Side-chain preferences of a minibinder against a UspA domain

The binder covers a mixed surface of helices and loops on a UspA domain-containing protein from Desulfarculaceae, where nonpolar side chains lie beside charged ones. All structures and binding effects described here are computed, and none has been measured.

The target sequence is: MIAYKNILYCTDFSEDAEIALHHAVDLARRHGAKLHILHCPHSTMRYMPTETDEGAEPGDVTYASPELLAKITEDLKARYAAKVEGIDVVWVVLAGTPFVEILRYVRENDVDLVVMGMEGASVREDTHYGSTVEQVAKRCPCHVMAIRNPERTYTL

The 72-residue starting binder is: MKLEEAFDLLEELTKDNKDLKKVFNKVKSFYRLYAKNPEKYAPGYEHFRKTLKFLVVEVAGLTDEEFEEIIN

The two are predicted to dock like this:
């Protein structure tokens, strides 16, 4: 009998991610698993400067700080708390490249199932899946469940 | 191996993967800033270290011990 203990749900708040939440919640309840809810804030946040940031003034870019990550974590909790009542939840906000942070989190936290959307907020036109799910599926040491909207029509 | 040698290896290993190439380029770019002014860029070092470790261990297939040798 399969018995998931640590399920990781990754969200970028996309349509596929919101559908994927229902699957993650259902599985966490059926298995009595801990549900890790992970979000990586995107694009407007710097987790380390690069050469294009050299000479930038404070306030020109937003850097990840413990205070900013804590605020984003409270927003994440507010978004999902009602949907996960009765589940042992770990709320995770990580600054960094999503697929890198997901894979590191999986390795460090004994995650045995990753649940995520097939297409994210930034889907390439020439594929039916996002770069995050592609890299995670390629490299993840545990099971990955990629969820898509079954009514979405694809051009081949 | 030394850090410069690791960067040469990672450049070769990531050149054909757009997503990994982006990650490697960010790591390399940060290090150039850090090397010029370690005190100014010290707050970013932990992220740099963790991301480089991902590339060295998970992508290049080196051991944790080999990673520690590269960064030290």
């Amino acid at each position: 009998m399969i018995a998931y203990k640590n399920i990781l749900y990754c969200t970028d708040f996309s349509e596929d991610a919101e559908i994927a939440l229902h699957h993650a919640v259902d599985l966490a309840r059926r298995h009595g698993a801990k549900l890790h809810i992970l979000h990586c804030p995107h694009s407007t946040m710097r987790y380390m400067p690069t050469e294009t940031d050299e000479g930038a003034e404070p306030g020109d870019v937003t850097y990840a700080s413990p205070e900013l990550l804590a605020k984003i974590t409270e927003d994440l909790k507010a978004r999902y708390a009602a949907k996960v009542e009765g589940i042992d939840v770990v709320w995770v906000v990580l600054a960094g490249t999503p697929f890198v942070e997901i894979l590191r989190y999986v390795r460090e936290n004994d995650v045995d199932l990753v649940v995520m959307g097939m297409e994210g907020a930034s889907v390439r036109e020439d594929t039916h899946y996002g770069s995050t799910v592609e890299q995670v599926a390629k490299r993840c040491p545990c099971h990955v469940m990629a969820i898509r909207n079954p009514e979405r029509t694809y051009t081949l | 191996m030394k850090l410069e040698e690791a960067f040469d290896l990672l450049e070769e290993l990531t050149k054909d993967n757009k997503d990994l190439k982006k990650v490697f380029n960010k790591v390399k770019s940060f290090y150039r800033l850090y090397a010029k002014n370690p005190e100014k860029y010290a707050p970013g070092y932990e992220h740099f270290r963790k991301t480089l470790k991902f590339l060295v261990v998970e992508v290049a297939g080196l051991t944790d011990e080999e990673f520690e040798e590269i960064i030290n």

Initially, the binder's second helix runs from the target's F99 and Q135 to its Y47 to E54 stretch, while the third reaches V100, L103, R104 and R107. Each step modifies the baseline, the best design so far, and its changes are carried forward only if predicted binding improves.

Step 1 changes K to A at position 36 and Y to I at position 41, and the variant is predicted to bind far more weakly. The lysine formed a salt bridge with target E54, and the tyrosine rested on P49. Shorter side chains may miss both, but no reliable complex emerges to confirm this.

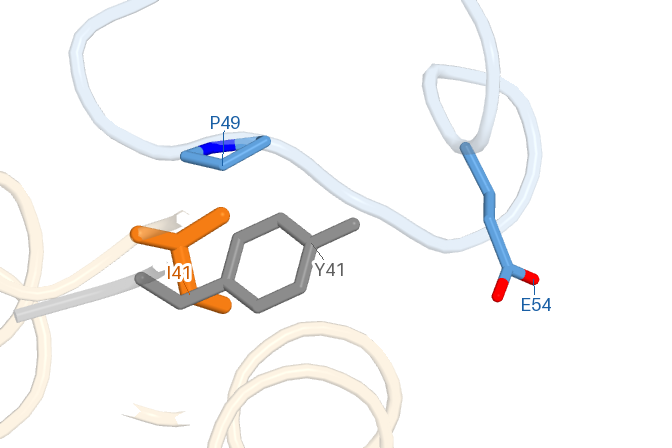
Y to I at position 41, overlaid on the earlier pose, with the old side chain gray, the new one orange and target P49 and E54 blue. Throughout, dashed lines are the polar contacts of just the one model drawn; the text counts only contacts that most of the models share.

Step 2 changes K to Q at position 50 and E to M at position 58, and the variant is predicted to bind more tightly. On the third helix, glutamine replaces a positive charge beside target R104 with a hydrogen bond, plausibly relieving repulsion. Methionine gives up a salt bridge to target R107 but lies against both L103 and R107, while binder D64 now pairs with that arginine. Both changes enter the baseline, their separate contributions unknown.

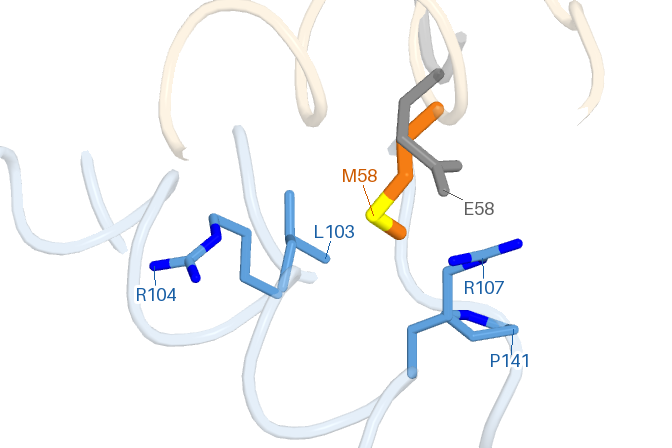
E to M at position 58, with target L103, R104, R107 and P141.

With F to I at position 54 and M to Q at position 58, the step 3 design is predicted to bind much more weakly. Isoleucine no longer reaches target F99, glutamine loses L103, and binder D19 leaves F99 and Q135. Poorer coverage of the nonpolar patch is a likely cause.

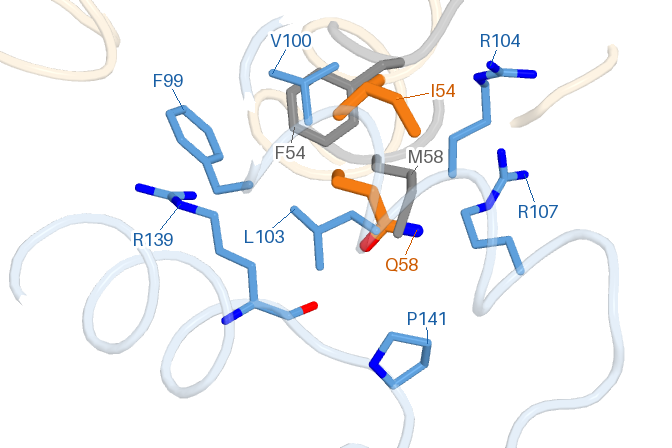
F to I at position 54 and M to Q at position 58, with target F99, V100, L103 and R107.

Step 4, S to H at position 29 and F to Q at position 30, gives a design predicted to bind far more weakly. On the second helix, the serine hydrogen-bonded to target E51 and the phenylalanine covered M48 and P49. Added bulk and polarity may disturb these contacts, though the variant's placement is uncertain.

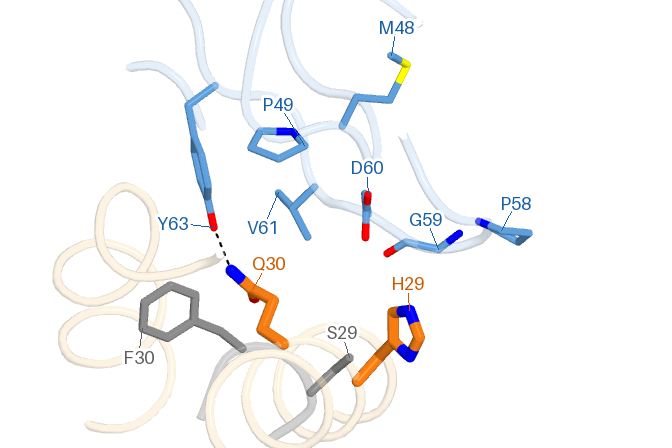
S to H at position 29 and F to Q at position 30, with target M48, P49 and Y63.

After K to R at position 36 and M to Y at position 58 in step 5, the binder is predicted to bind much more weakly. Arginine preserves the salt bridge to target E54, whereas tyrosine touches R107 but not L103. A rigid ring may fit there less readily than flexible methionine.

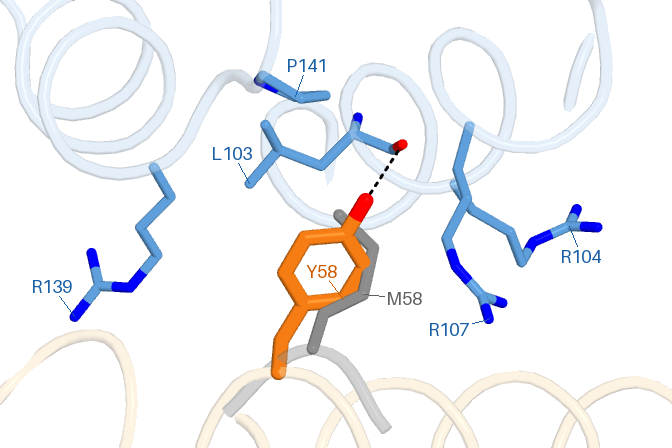
M to Y at position 58, with target L103, R104 and R107.

Step 6 pairs N to L at position 17 with F to A at position 54, and predicted binding is far weaker. The loop asparagine only grazed the target, but the phenylalanine sat among target F99, V100, L103 and R104. Alanine probably leaves a gap, although there is no dependable structure to inspect.

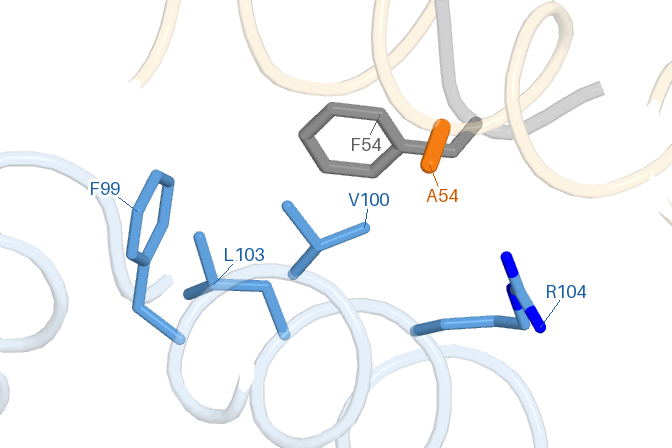
F to A at position 54, with target F99, V100, L103 and R104.

In step 7, L to F at position 20 and V to K at position 57 yield a variant predicted to bind far more weakly. Phenylalanine keeps leucine's partners, target F99 and R139, but binder M58 loses L103. Lysine finds no stable partner where valine brushed target R107, so charge repulsion may add to a poorer fit.

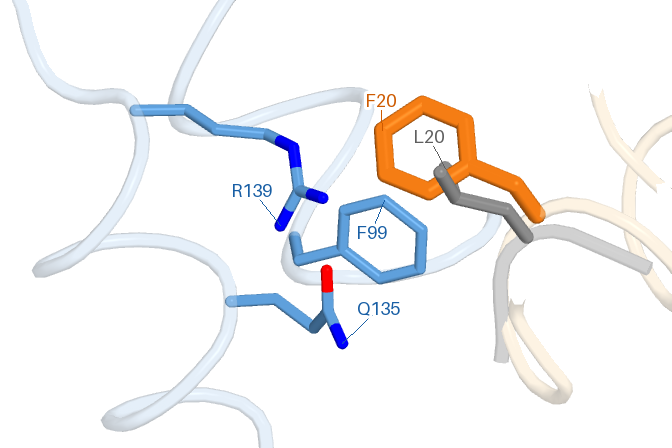
L to F at position 20, with target F99, Q135 and R139.

Step 8 introduces L to A at position 33 and F to Y at position 48, and the design is predicted to bind more weakly. Alanine abandons leucine's contacts with target P49, T50, E51 and E54, and the binder shifts. Tyrosine, replacing a ring that scarcely met target M48, hydrogen-bonds to T62 and the G59 backbone, apparently without compensating.

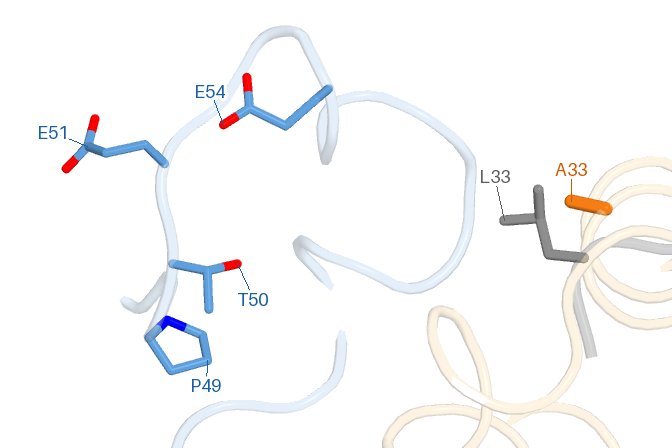
L to A at position 33, with target P49, T50, E51 and E54.

Carrying R to S at position 32 and V to E at position 57, the step 9 variant is predicted to bind much more weakly. Glutamate gains a salt bridge to target R107, but serine reduces the one with E51 to a hydrogen bond. Binder S29 and K36 also lose polar links to that stretch, which may outweigh the gain.

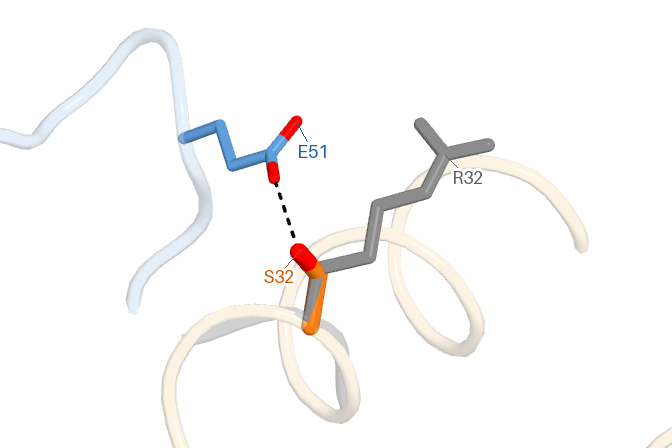
R to S at position 32, with target E51.

Step 10 combines R to H at position 32 with L to V at position 33, and the result is predicted to bind more weakly. Histidine loses the salt bridge to target E51, and valine retains only E51 among leucine's partners, suggesting a looser hold on this region.

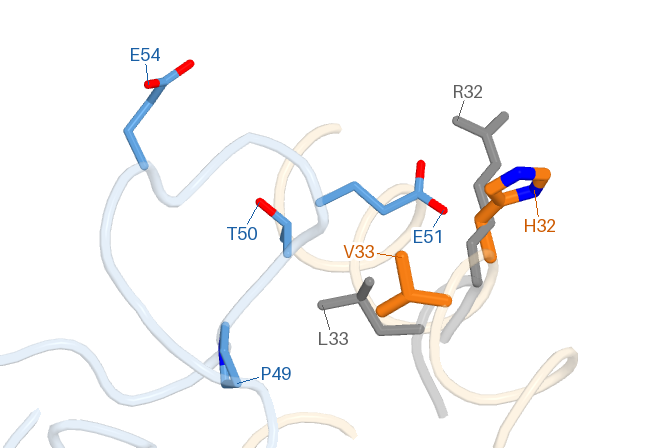
R to H at position 32 and L to V at position 33, with target P49, T50, E51 and E54.

For step 11, D to Y at position 19 and L to S at position 33, the prediction is weaker binding. Tyrosine stays against target F99 and Q135 but drops the hydrogen bond to Q135. Serine touches target T50 and bonds to the E51 backbone. The lost leucine packing may matter more than new salt bridges from binder K36 and K40.

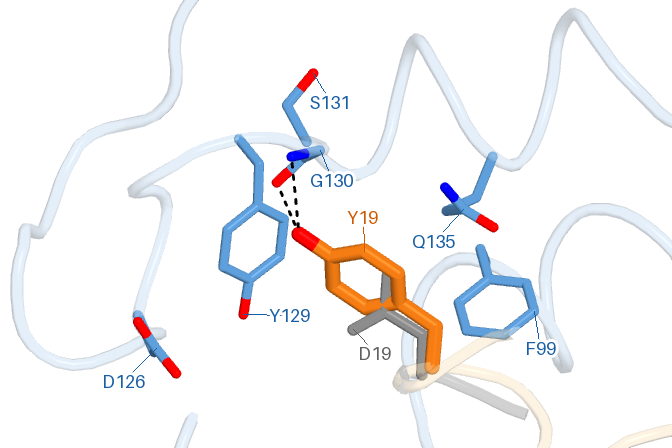
D to Y at position 19, with target F99, Y129 and Q135.

Step 12 changes Q to D at position 50 and F to W at position 54, and the variant is predicted to bind more weakly. Aspartate forms salt bridges with target R46 and R104, and tryptophan keeps phenylalanine's partners, so local contacts do not explain the result. Losses elsewhere, including binder H47 against target Y47, may contribute.

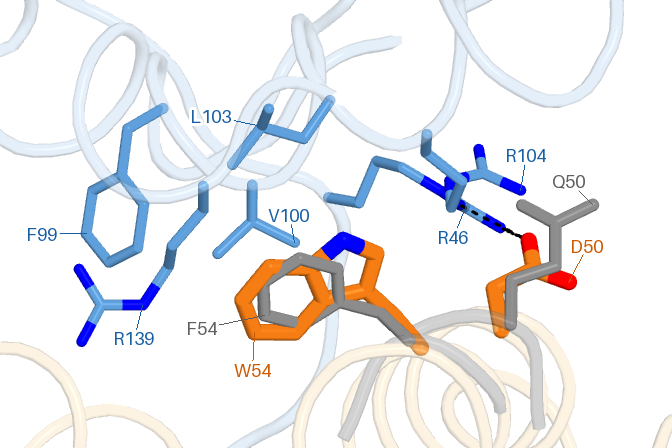
Q to D at position 50 and F to W at position 54, with target R46, F99, L103 and R104.

With K to I at position 26 and V to D at position 59, step 13 produces a design predicted to bind far more weakly. The lysine leaned on target T50, and the valine hardly reached R139. The variant cannot be placed reliably, leaving the cause unresolved.

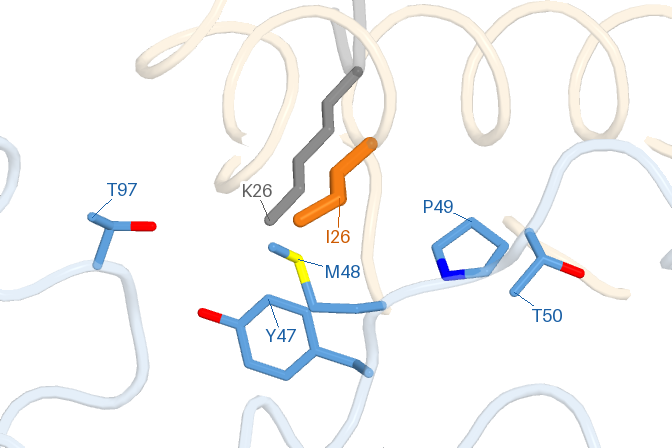
K to I at position 26, with target Y47, T50 and T97.

In step 14, K to H at position 26 accompanies F to Y at position 54, and predicted binding is much weaker. No trustworthy arrangement is found. The nonpolar patch around target F99 may tolerate an added hydroxyl poorly, though replacing the lysine beside T50 could also matter.

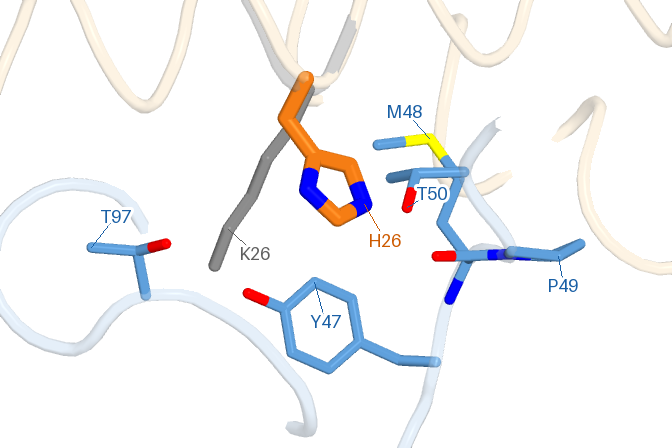
K to H at position 26, overlaid on the earlier pose, with target Y47, T50 and T97.

Step 15 pairs N to D at position 17 with K to E at position 26, and the design is predicted to bind more tightly. Where asparagine made glancing contact, aspartate hydrogen-bonds to target Q135 and forms salt bridges with K138 and R139. Glutamate leaves target T50 and only skims T97, and some binder contacts with E51 and E54 lapse. The new charge pairing is a plausible explanation, but neither change is tested alone. Both join the baseline.

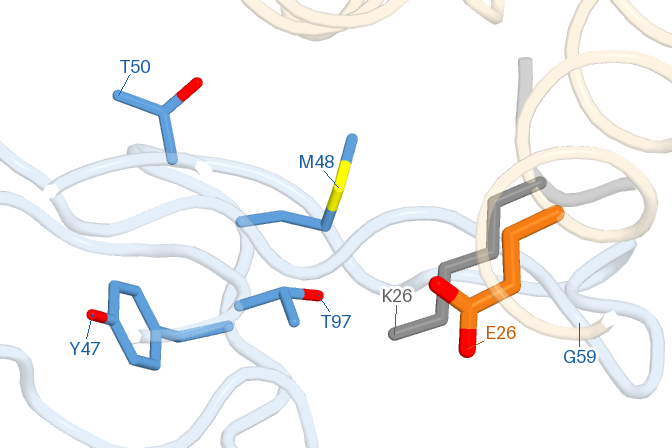
K to E at position 26, with target Y47, T50 and T97.

After L to F at position 20 and Q to D at position 50 in step 16, the variant is predicted to bind far more weakly. Phenylalanine adds contact with target Q135 and aspartate pairs with R104, yet the binder shifts, separating its D17 from K138 and its F54 from F99. As in step 7, the ring may be too bulky.

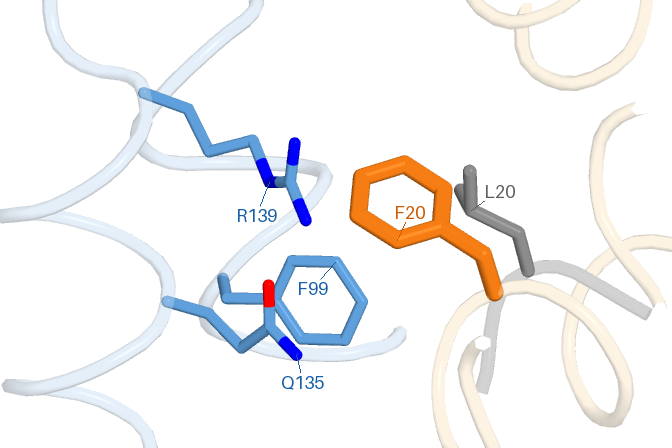
L to F at position 20, with target F99, Q135 and R139.

Step 17, V to L at position 23 and F to W at position 54, gives a design predicted to bind much more weakly. Leucine merely brushes target T97, F99 and V100, where valine sat closely, and tryptophan retains only V100. The binder moves, perhaps because the enlarged side chains crowd the same patch.

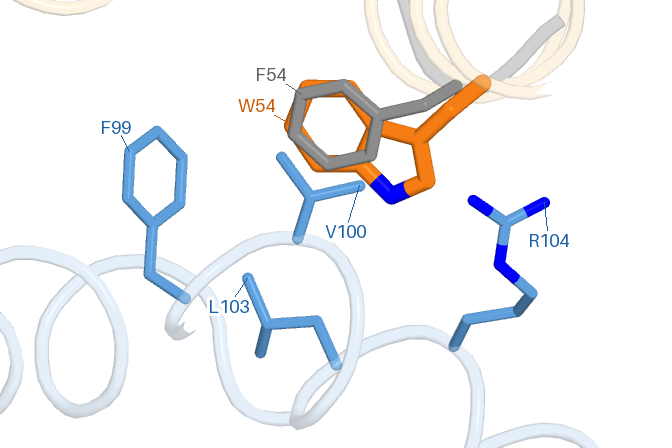
F to W at position 54, with target F99, V100, L103 and R104.

Step 18 changes F to W at position 30 and P to F at position 43, and the variant is predicted to bind about as tightly as the baseline. Both positions had little target contact in that design. The new rings reach target M48, and binder F43 also meets Y47, with no evident net benefit, so neither is kept.

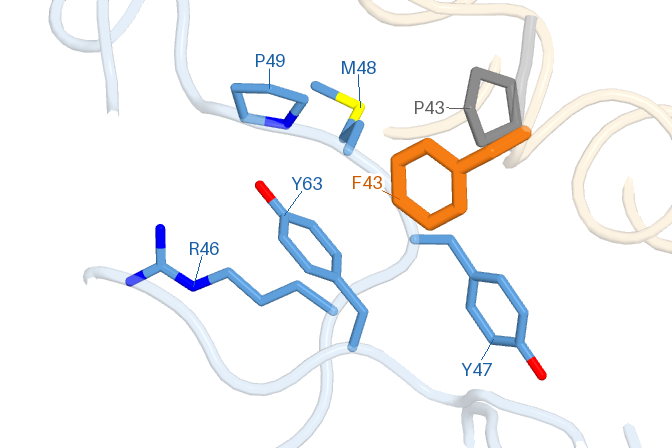
P to F at position 43, with target Y47, M48 and Y63.

With L to D at position 20 and V to D at position 57, the step 19 design is predicted to bind far more weakly. Its binding geometry is unresolved. Although target R139 and R107 lie near these positions, replacing the leucine against F99 probably puts a charge where nonpolar packing is needed.

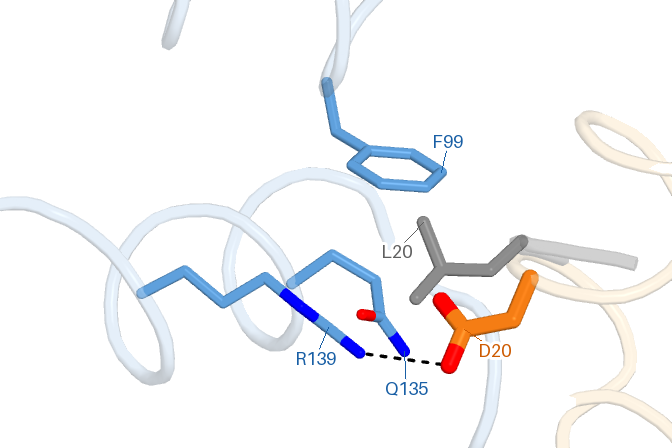
L to D at position 20, with target F99, Q135 and R139.

The best design comes from step 15 and is predicted to bind far more tightly than the start, with a confidently modelled interface. It carries N to D at position 17, K to E at position 26, K to Q at position 50 and E to M at position 58.

Its sequence is: MKLEEAFDLLEELTKDDKDLKKVFNEVKSFYRLYAKNPEKYAPGYEHFRQTLKFLVVMVAGLTDEEFEEIIN

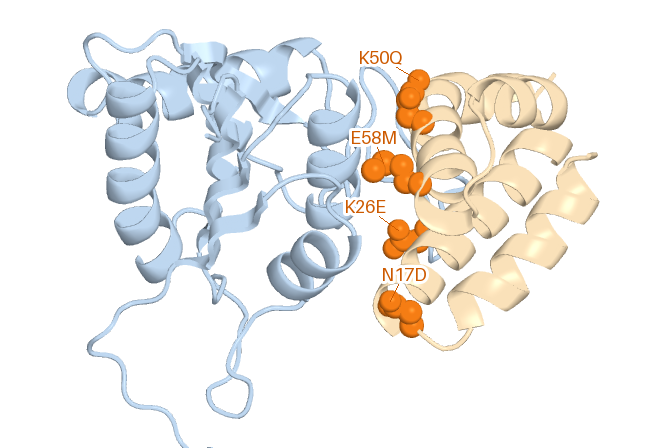
The final complex, with the target pale blue, the binder pale orange and side chains that differ from the start as orange spheres.

The predictions favor a closely fitted nonpolar center over target F99, V100 and L103, supplied by binder L20, V23, F54 and M58. Around it they favor acidic or neutral polar partners for a largely basic rim: binder D17 for target K138 and R139, D19 for Q135, Q50 for R104 and D64 for R107, with H47 bonding to the A95 backbone.

Because every step alters a pair of residues, these preferences remain inferences. The predictions argue against resizing F54, enlarging L20 or V23, putting polar groups in the center, or trimming R32 and L33 where they engage the target. Extra salt bridges bring no predicted gain in the variants that also disturb the central packing.